Mutating a nanobody against a RelE/ParE family toxin

Our target is a RelE/ParE family toxin from a type II toxin-antitoxin system, or possibly one domain of it. The site spans several strands, neighbouring loops and the edge of a helix, mixing hydrophobic side chains with arginines.

Here is the target: MRIVFSRPAKRDLDDLRVHLGSISPRGLANVAAALERRILNLGDEPMSGRATPHPLVREVVEPRYGFVIPYTIRDEALYILRIYSTRRQPLDYDEIELP

And here is the starting nanobody: QVQLVETGGGLVQAGGSLRLSCAASGNIFSKDSMGWFRQAPGKQRELVAAIYDRDRTEYADSVKGRFTISRDNTKGSVYLQMNSLKPEDTAVYYCAALEIDEDDNVKVYWGRGTQVTVSS

Predicted starting complex, target first:
């Protein structure tokens, strides 16, 4: 399935790169690889995620480094909405603005 | 401006059937995720059924095998066929649609809801 990153998801990746890249370039490479692998696997099985409190939004978890990846399906594409780190704080769909 | 209008609710005896319809204006029908949600008094709104793509559907466990979501691509309508209705299916049923605009903003549109009452 075609994979599309929303602008907020691209910003989440840029923020991760800026923050982690200055601290641990090897750590960033490992995190990026884990996120890529999880998202590619989701693209092969788009319904393998789980429902969220947000209407018509699903999520997958990248458990090794602690990310939640909300997504939806539109126009035969997997839309990655955010890439949210659970290490900072639990994701609350009632209190965050999705893109 | 997208507006969602539900029809087909009402009072029905247990074991009966109803068909809910949701019509949406504009361009939301053909490419966006749509679904049916319900809320009973004193309970949280819950997903009943969603259609994410041509054949990607999701159902709440409590309705699997009894309810069927479908879409008419020519009319841009989404439907919920509800068979073998039970008193616990009594709720206000809402149609919802998820739009992603040109700026990647996510918007959810809700209908006003239609009452479904299943009597024993």
């Amino acid at each position: 399935m075609r994979i599309v990153f929303s602008r907020p998801a691209k910003r989440d990746l840029d923020d991760l790169r800026v923050h982690l890249g200055s601290i641990s370039p090897r750590g960033l490479a490992n995190v990026a690889a884990a996120l890529e692998r999880r998202i590619l696997n989701l693209g092969d099985e788009p319904m393998s995620g789980r429902a969220t409190p947000h209407p018509l939004v699903r999520e997958v978890v990248e458990p090794r480094y602690g990310f939640v990846i909300p997504y939806t399906i539109r126009d035969e594409a997997l839309y990655i909405l955010r890439i949210y780190s659970t290490r900072r704080q639990p994701l609350d769909y009632d209190e965050i603005e999705l893109p | 401006q997208v507006q969602l209008v539900e029809t087909g609710g009402g009072l029905v005896q247990a074991g009966g059937s109803l068909r809910l319809s949701c019509a949406a204006s504009g361009n939301i029908f053909s490419k966006d995720s749509m679904g049916w949600f319900r809320q009973a008094p004193g309970k949280q709104r819950e997903l009943v059924a969603a259609i994410y793509d041509r054949d990607r559907t999701e159902y709440a466990d409590s309705v699997k095998g009894r309810f069927t979501i479908s879409r008419d691509n020519t009319k841009g309508s989404v439907y919920l066929q509800m068979n073998s209705l039970k008193p616990e299916d009594t709720a206000v049923y809402y149609c919802a649609a998820l739009e992603i605009d040109e700026d990647d903003n996510v918007k959810v549109y809700w209908g006003r809801g239609t009452q479904v009452t299943v009597s024993s």

Numbering runs sequentially along each chain, rather than by an antibody scheme. Nothing here is measured: the structures are computed, and each effect comes from comparing predicted interfaces. Every variant is built on the running best, initially the starting nanobody.

Following A97P, predicted binding drops sharply. The binder's A97, in CDR3, only grazes target L56, and with proline there is no reliable pose. So small a contact hardly explains this; proline may disturb the backbone at the loop's base.

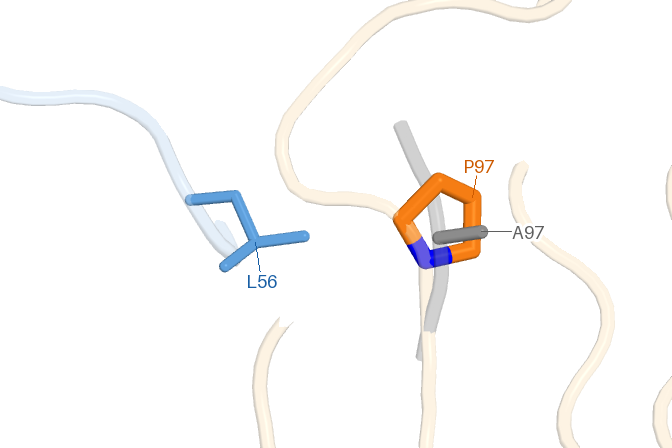
A97P near target L56, overlaid on the earlier pose, with the old side chain gray, the new one orange and target residues blue. Dashes in these pictures mark polar contacts in a single prediction; some don't hold up in repeat predictions, and the text doesn't count them.

What D32N+R56E does is greatly reduce predicted binding. The binder's D32, in CDR1, forms a salt bridge with target R74, while its R56, in CDR2, lies against target M1, P46 and M47. One charge is removed and another reversed, and no convincing complex emerges. We cannot apportion the blame.

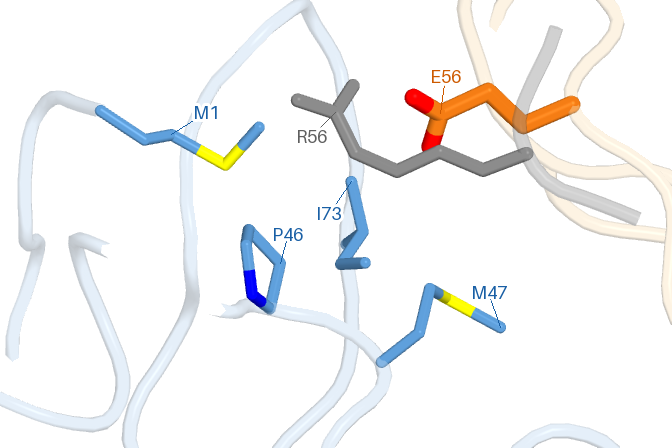
R56E with target M1, P46, M47 and I73.

Next comes D103A, and the result is modelled to bind about as tightly as the running best. This CDR3 aspartate forms a salt bridge with target R7, which alanine only brushes. The bridge seems dispensable, perhaps because the binder's D104 also pairs with that arginine. We keep the aspartate.

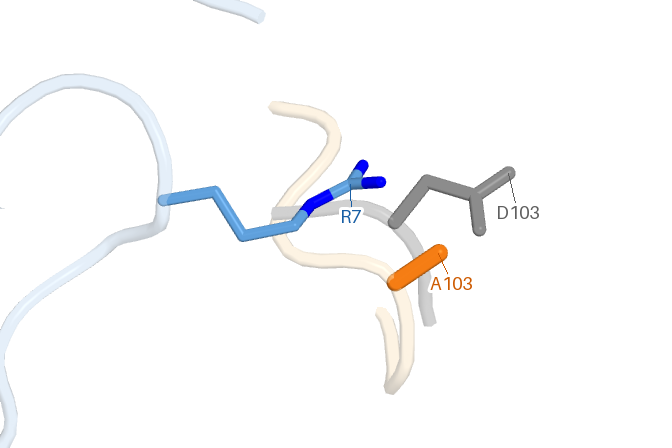
D103A beside target R7.

Applied to the running best, Y52P strongly disfavors binding in the prediction. The binder's Y52, in CDR2, rests against four target residues: M47, L56, R58 and I73. Proline yields no dependable pose, plausibly because it lacks the broad ring that covers this patch and also constrains the backbone.

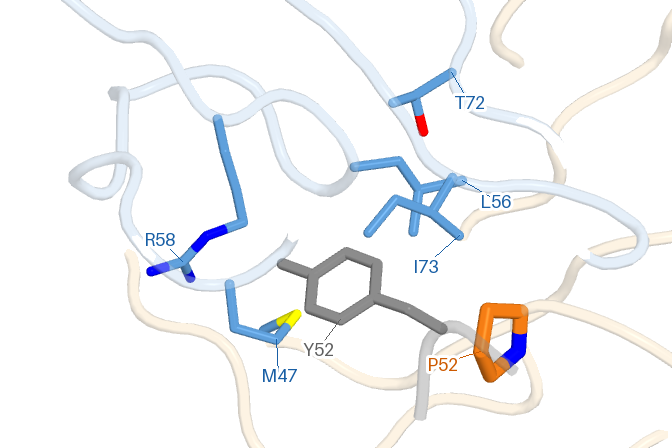
Y52P with target M47, L56, R58, T72 and I73.

Given V108K, the variant is expected to fall far short of the running best in binding. The CDR3 valine sits against target P55, a nonpolar pairing. With lysine the complex cannot be placed reliably, suggesting that a long, charged side chain suits this spot poorly.

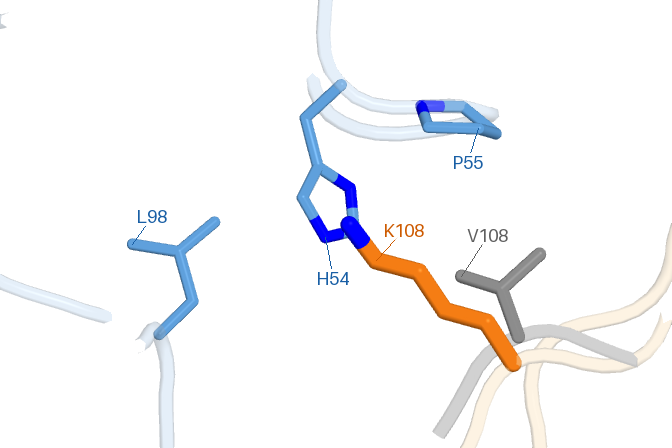
V108K overlaid on the earlier pose, near target H54, P55 and L98.

Following Y52V, computed binding is much weaker, again without a trustworthy pose. Valine is hydrophobic and spares the backbone proline's constraint, so hydrophobicity alone appears insufficient. It probably cannot span target M47, L56, R58 and I73 as tyrosine does.

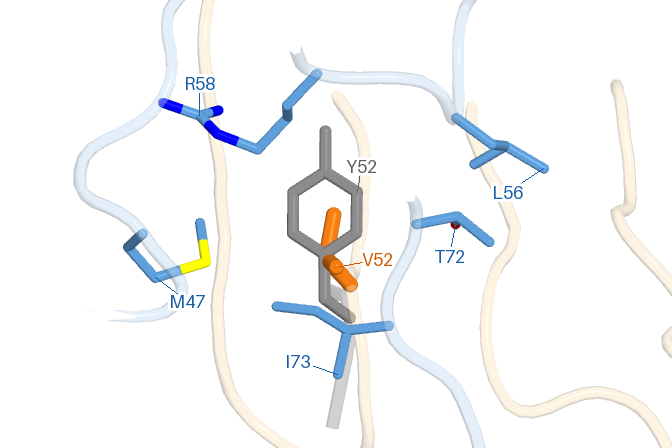
Y52V with target M47, L56, R58, T72 and I73.

What A50Y does is cut predicted binding severely. The binder's A50, in CDR2, just reaches target L56, and tyrosine leaves no credible pose. A light contact need not mean spare room: the ring may crowd a leucine already surrounded by binder side chains.

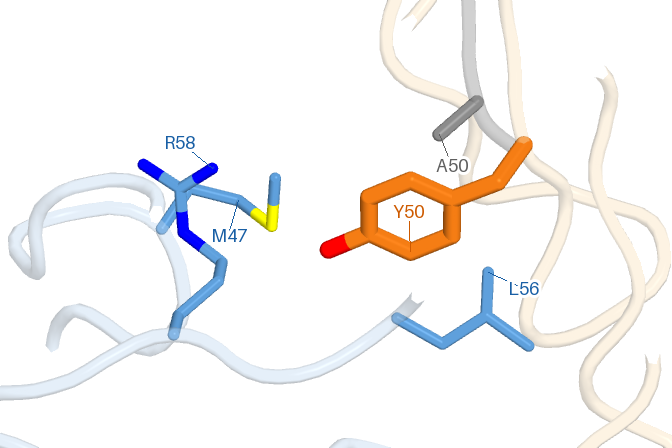
A50Y with target M47, L56 and R58.

Now take D53Y+R56A, which gives a far looser predicted binder than the running best. In CDR2, D53 touches target I73 and sits near the like charge of target E76, while R56 covers target M1, P46 and M47. Removing that repulsion sounds helpful, but the pair has no reliable pose. Added bulk at 53 or lost contact at 56 could be responsible.

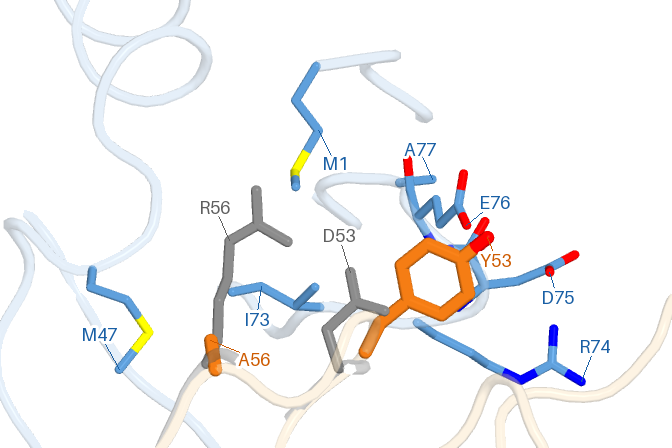
D53Y+R56A overlaid on the earlier pose, with target residues including M1, M47, I73 and E76.

Applied to the running best, L98Q+D103S disfavors predicted binding. The binder's L98, in CDR3, leans on target L56. Glutamine keeps that contact and adds hydrogen bonds to the L56 backbone and to target T72, while serine gives up the bridge to target R7. Since D103A changed little, suspicion falls on glutamine, though it is not tested alone. New hydrogen bonds may not repay the cost of burying a polar group.

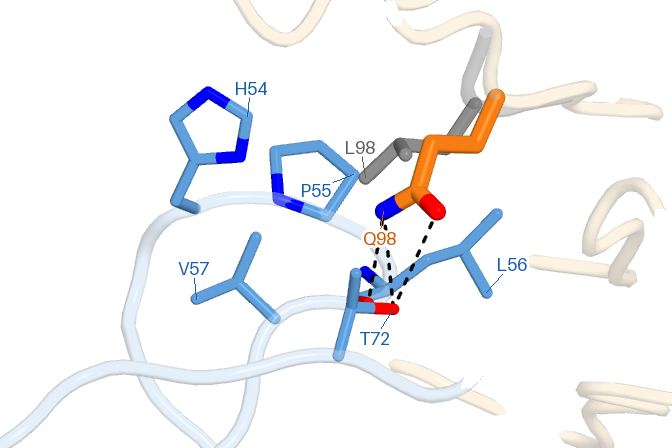
L98Q with target H54, P55, L56, V57 and T72.

Given D32N+V106P, the variant is expected to surpass the running best in binding, and both mutations are carried forward. Asparagine loses the salt bridge and hardly meets target R74. In CDR3, position 106 trades valine's contact with target L98 for proline's with target H54 and L81. The binder's L98 also gains target T72, and its D104 settles against target R7. Proline may seat the loop better, but neither mutation is isolated. Evidently D32N can be tolerated, which casts suspicion on R56E in the earlier pair.

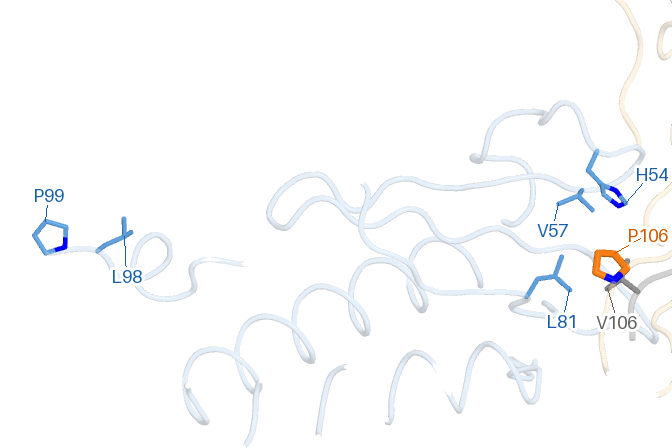
V106P with target H54, V57, L81, L98 and P99.

Following E102D, predicted binding is essentially unaltered. This CDR3 residue keeps its backbone hydrogen bond to target R7, which plausibly explains why a shorter side chain matters little. Elsewhere, the binder's D53 loses both its contact with target I73 and its closeness to target E76. We retain the glutamate.

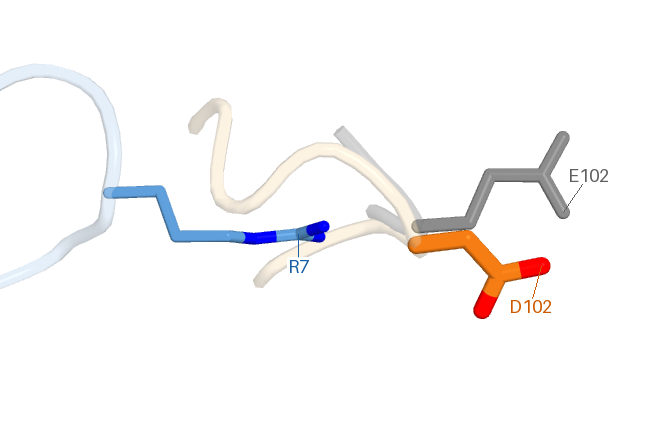
E102D beside target R7.

What T57L does is boost predicted binding, and it joins the running best. Threonine and leucine alike make only glancing contact with target M47 from this CDR2 position. The contacts do not explain the gain; an indirect effect on the loop is one possibility.

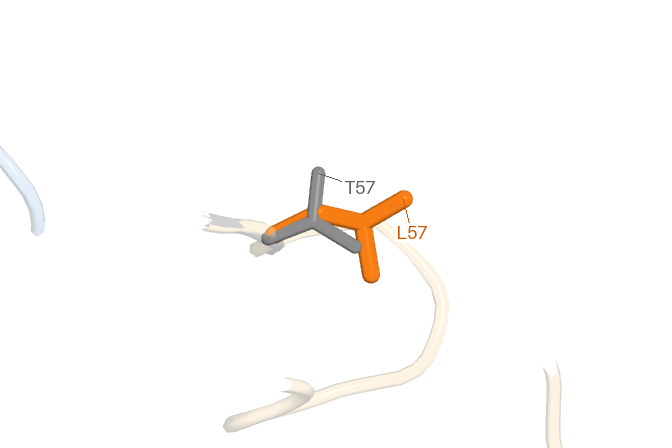
T57L, with no target residue close enough to be drawn.

We turn to D104R, which is modelled to bind far more loosely than the running best. The CDR3 aspartate lies against target S6 and R7, with a hydrogen bond to the R7 backbone and a salt bridge to its side chain. Arginine loses all this and merely skims target P8, and the binder's E102 loses its bond to R7 too. The binder's D103 picks up a bridge to R7, without rescuing the variant. Losing the acid and placing like charges together probably both hurt.

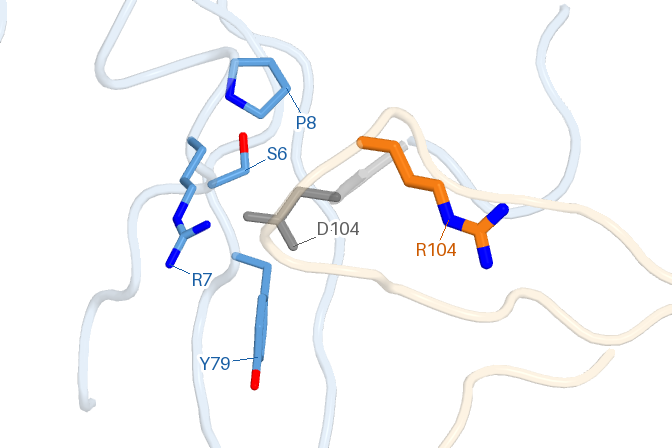
D104R with target S6, R7, P8 and Y79.

Applied to the running best, G35D+D104G heavily disfavors predicted binding, leaving no dependable pose. The binder's G35, in CDR1, is only just in reach of target L56, so aspartate would put bulk and charge beside a hydrophobic residue. Glycine at 104 removes the side chain that engages target R7. Either could account for the result.

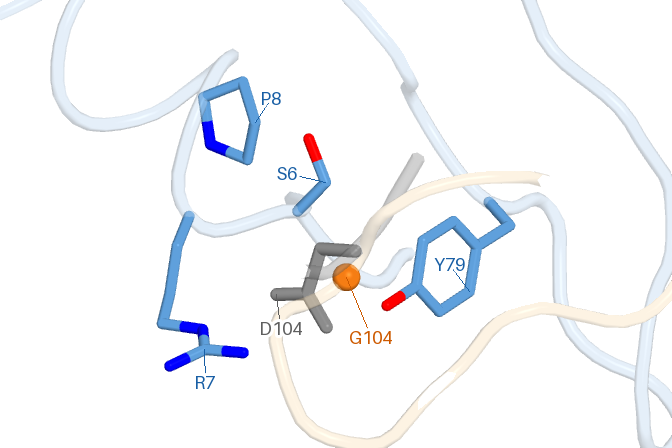
D104G overlaid on the earlier pose, with target S6, R7, P8 and Y79.

Given Y52K, binding is expected to fall well below that of the running best, with no convincing pose. Lysine has length but no flat face for target M47, L56 and I73, and it brings positive charge near target R58. As with proline and valine, losing the aromatic ring is the likely common problem.

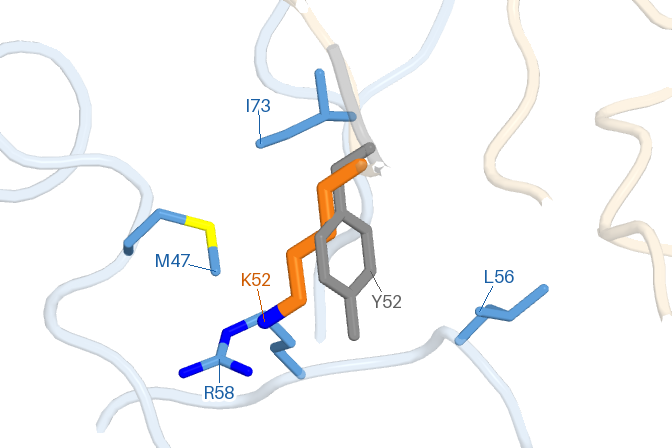
Y52K overlaid on the earlier pose, with target M47, L56, R58 and I73.

Following V108W, predicted binding is greatly reduced. Where valine touches target P55, tryptophan reaches target H54, V57, L81, I96 and E97 and forms a hydrogen bond to the P55 backbone. But the binder's K31 loses its backbone bond with target D75, its R56 leaves target M1, and its L98 leaves target V57. The big ring seems to shift the binder, gaining local contacts at the expense of the overall fit.

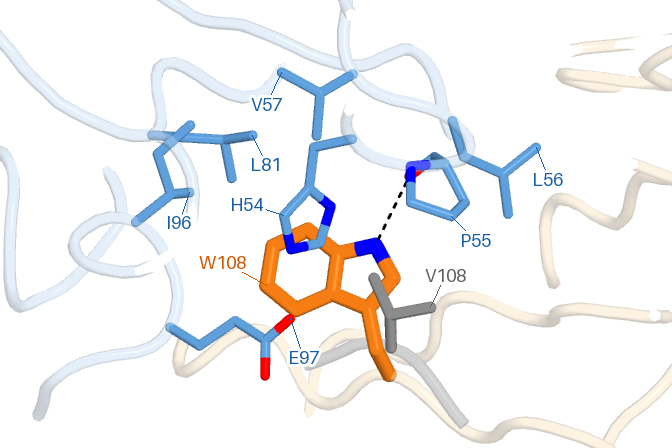
V108W with the old binder overlaid on the new pose, near target H54, P55, V57, L81, I96 and E97.

What R56N does is strengthen predicted binding, so it is carried forward. Asparagine keeps arginine's contacts with target P46 and M47, gives up M1 and gains I73. A compact, neutral side chain may fit this largely nonpolar patch better. Smaller is not necessarily better, though: alanine and glutamate here both fared badly, albeit alongside other mutations.

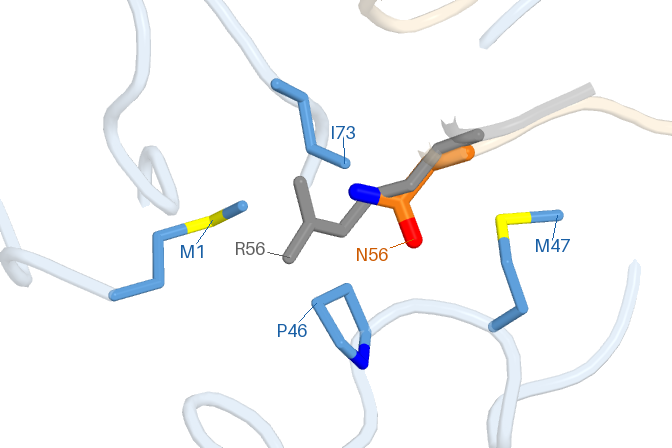
R56N with target M1, P46, M47 and I73.

The best design overall combines D32N+R56N+T57L+V106P. It has a confidently modelled interface and is predicted to bind far better than the start.

Its sequence is: QVQLVETGGGLVQAGGSLRLSCAASGNIFSKNSMGWFRQAPGKQRELVAAIYDRDNLEYADSVKGRFTISRDNTKGSVYLQMNSLKPEDTAVYYCAALEIDEDDNPKVYWGRGTQVTVSS

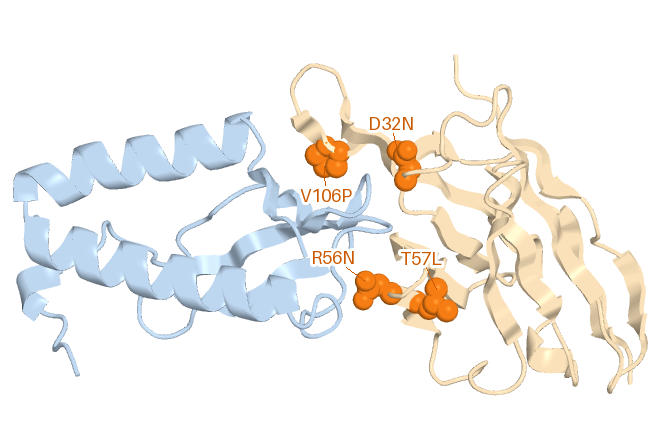
The final complex, with the target pale blue, the binder pale orange and the side chains that differ from the start as orange spheres.

So what does this target want? Around its P55 and L56, the predictions favor close nonpolar packing from the binder's F37, L98, V108 and W110, with the aromatic Y52 bridging target M47, L56, R58 and I73. They favor a compact neutral residue at binder position 56, leucine at 57 for unclear reasons, and proline at 106, at least together with N32.

Around that core, the predictions favor keeping the binder's D104, which engages target R7 and Y79, while D103 appears dispensable. In the final model, the binder's E58 and E99 also pair with target R58 and R74, and its K31 and S33 hydrogen-bond to the target backbone, though none of these is tested by mutation.

Finally, the predictions argue against losing the ring at binder position 52, bulk at 50, proline at 97, positive charge at 104, and a large or charged residue at 108. They also suggest caution with polar replacements at 35 and 98, and with any mutation whose extra contacts disturb the fit elsewhere.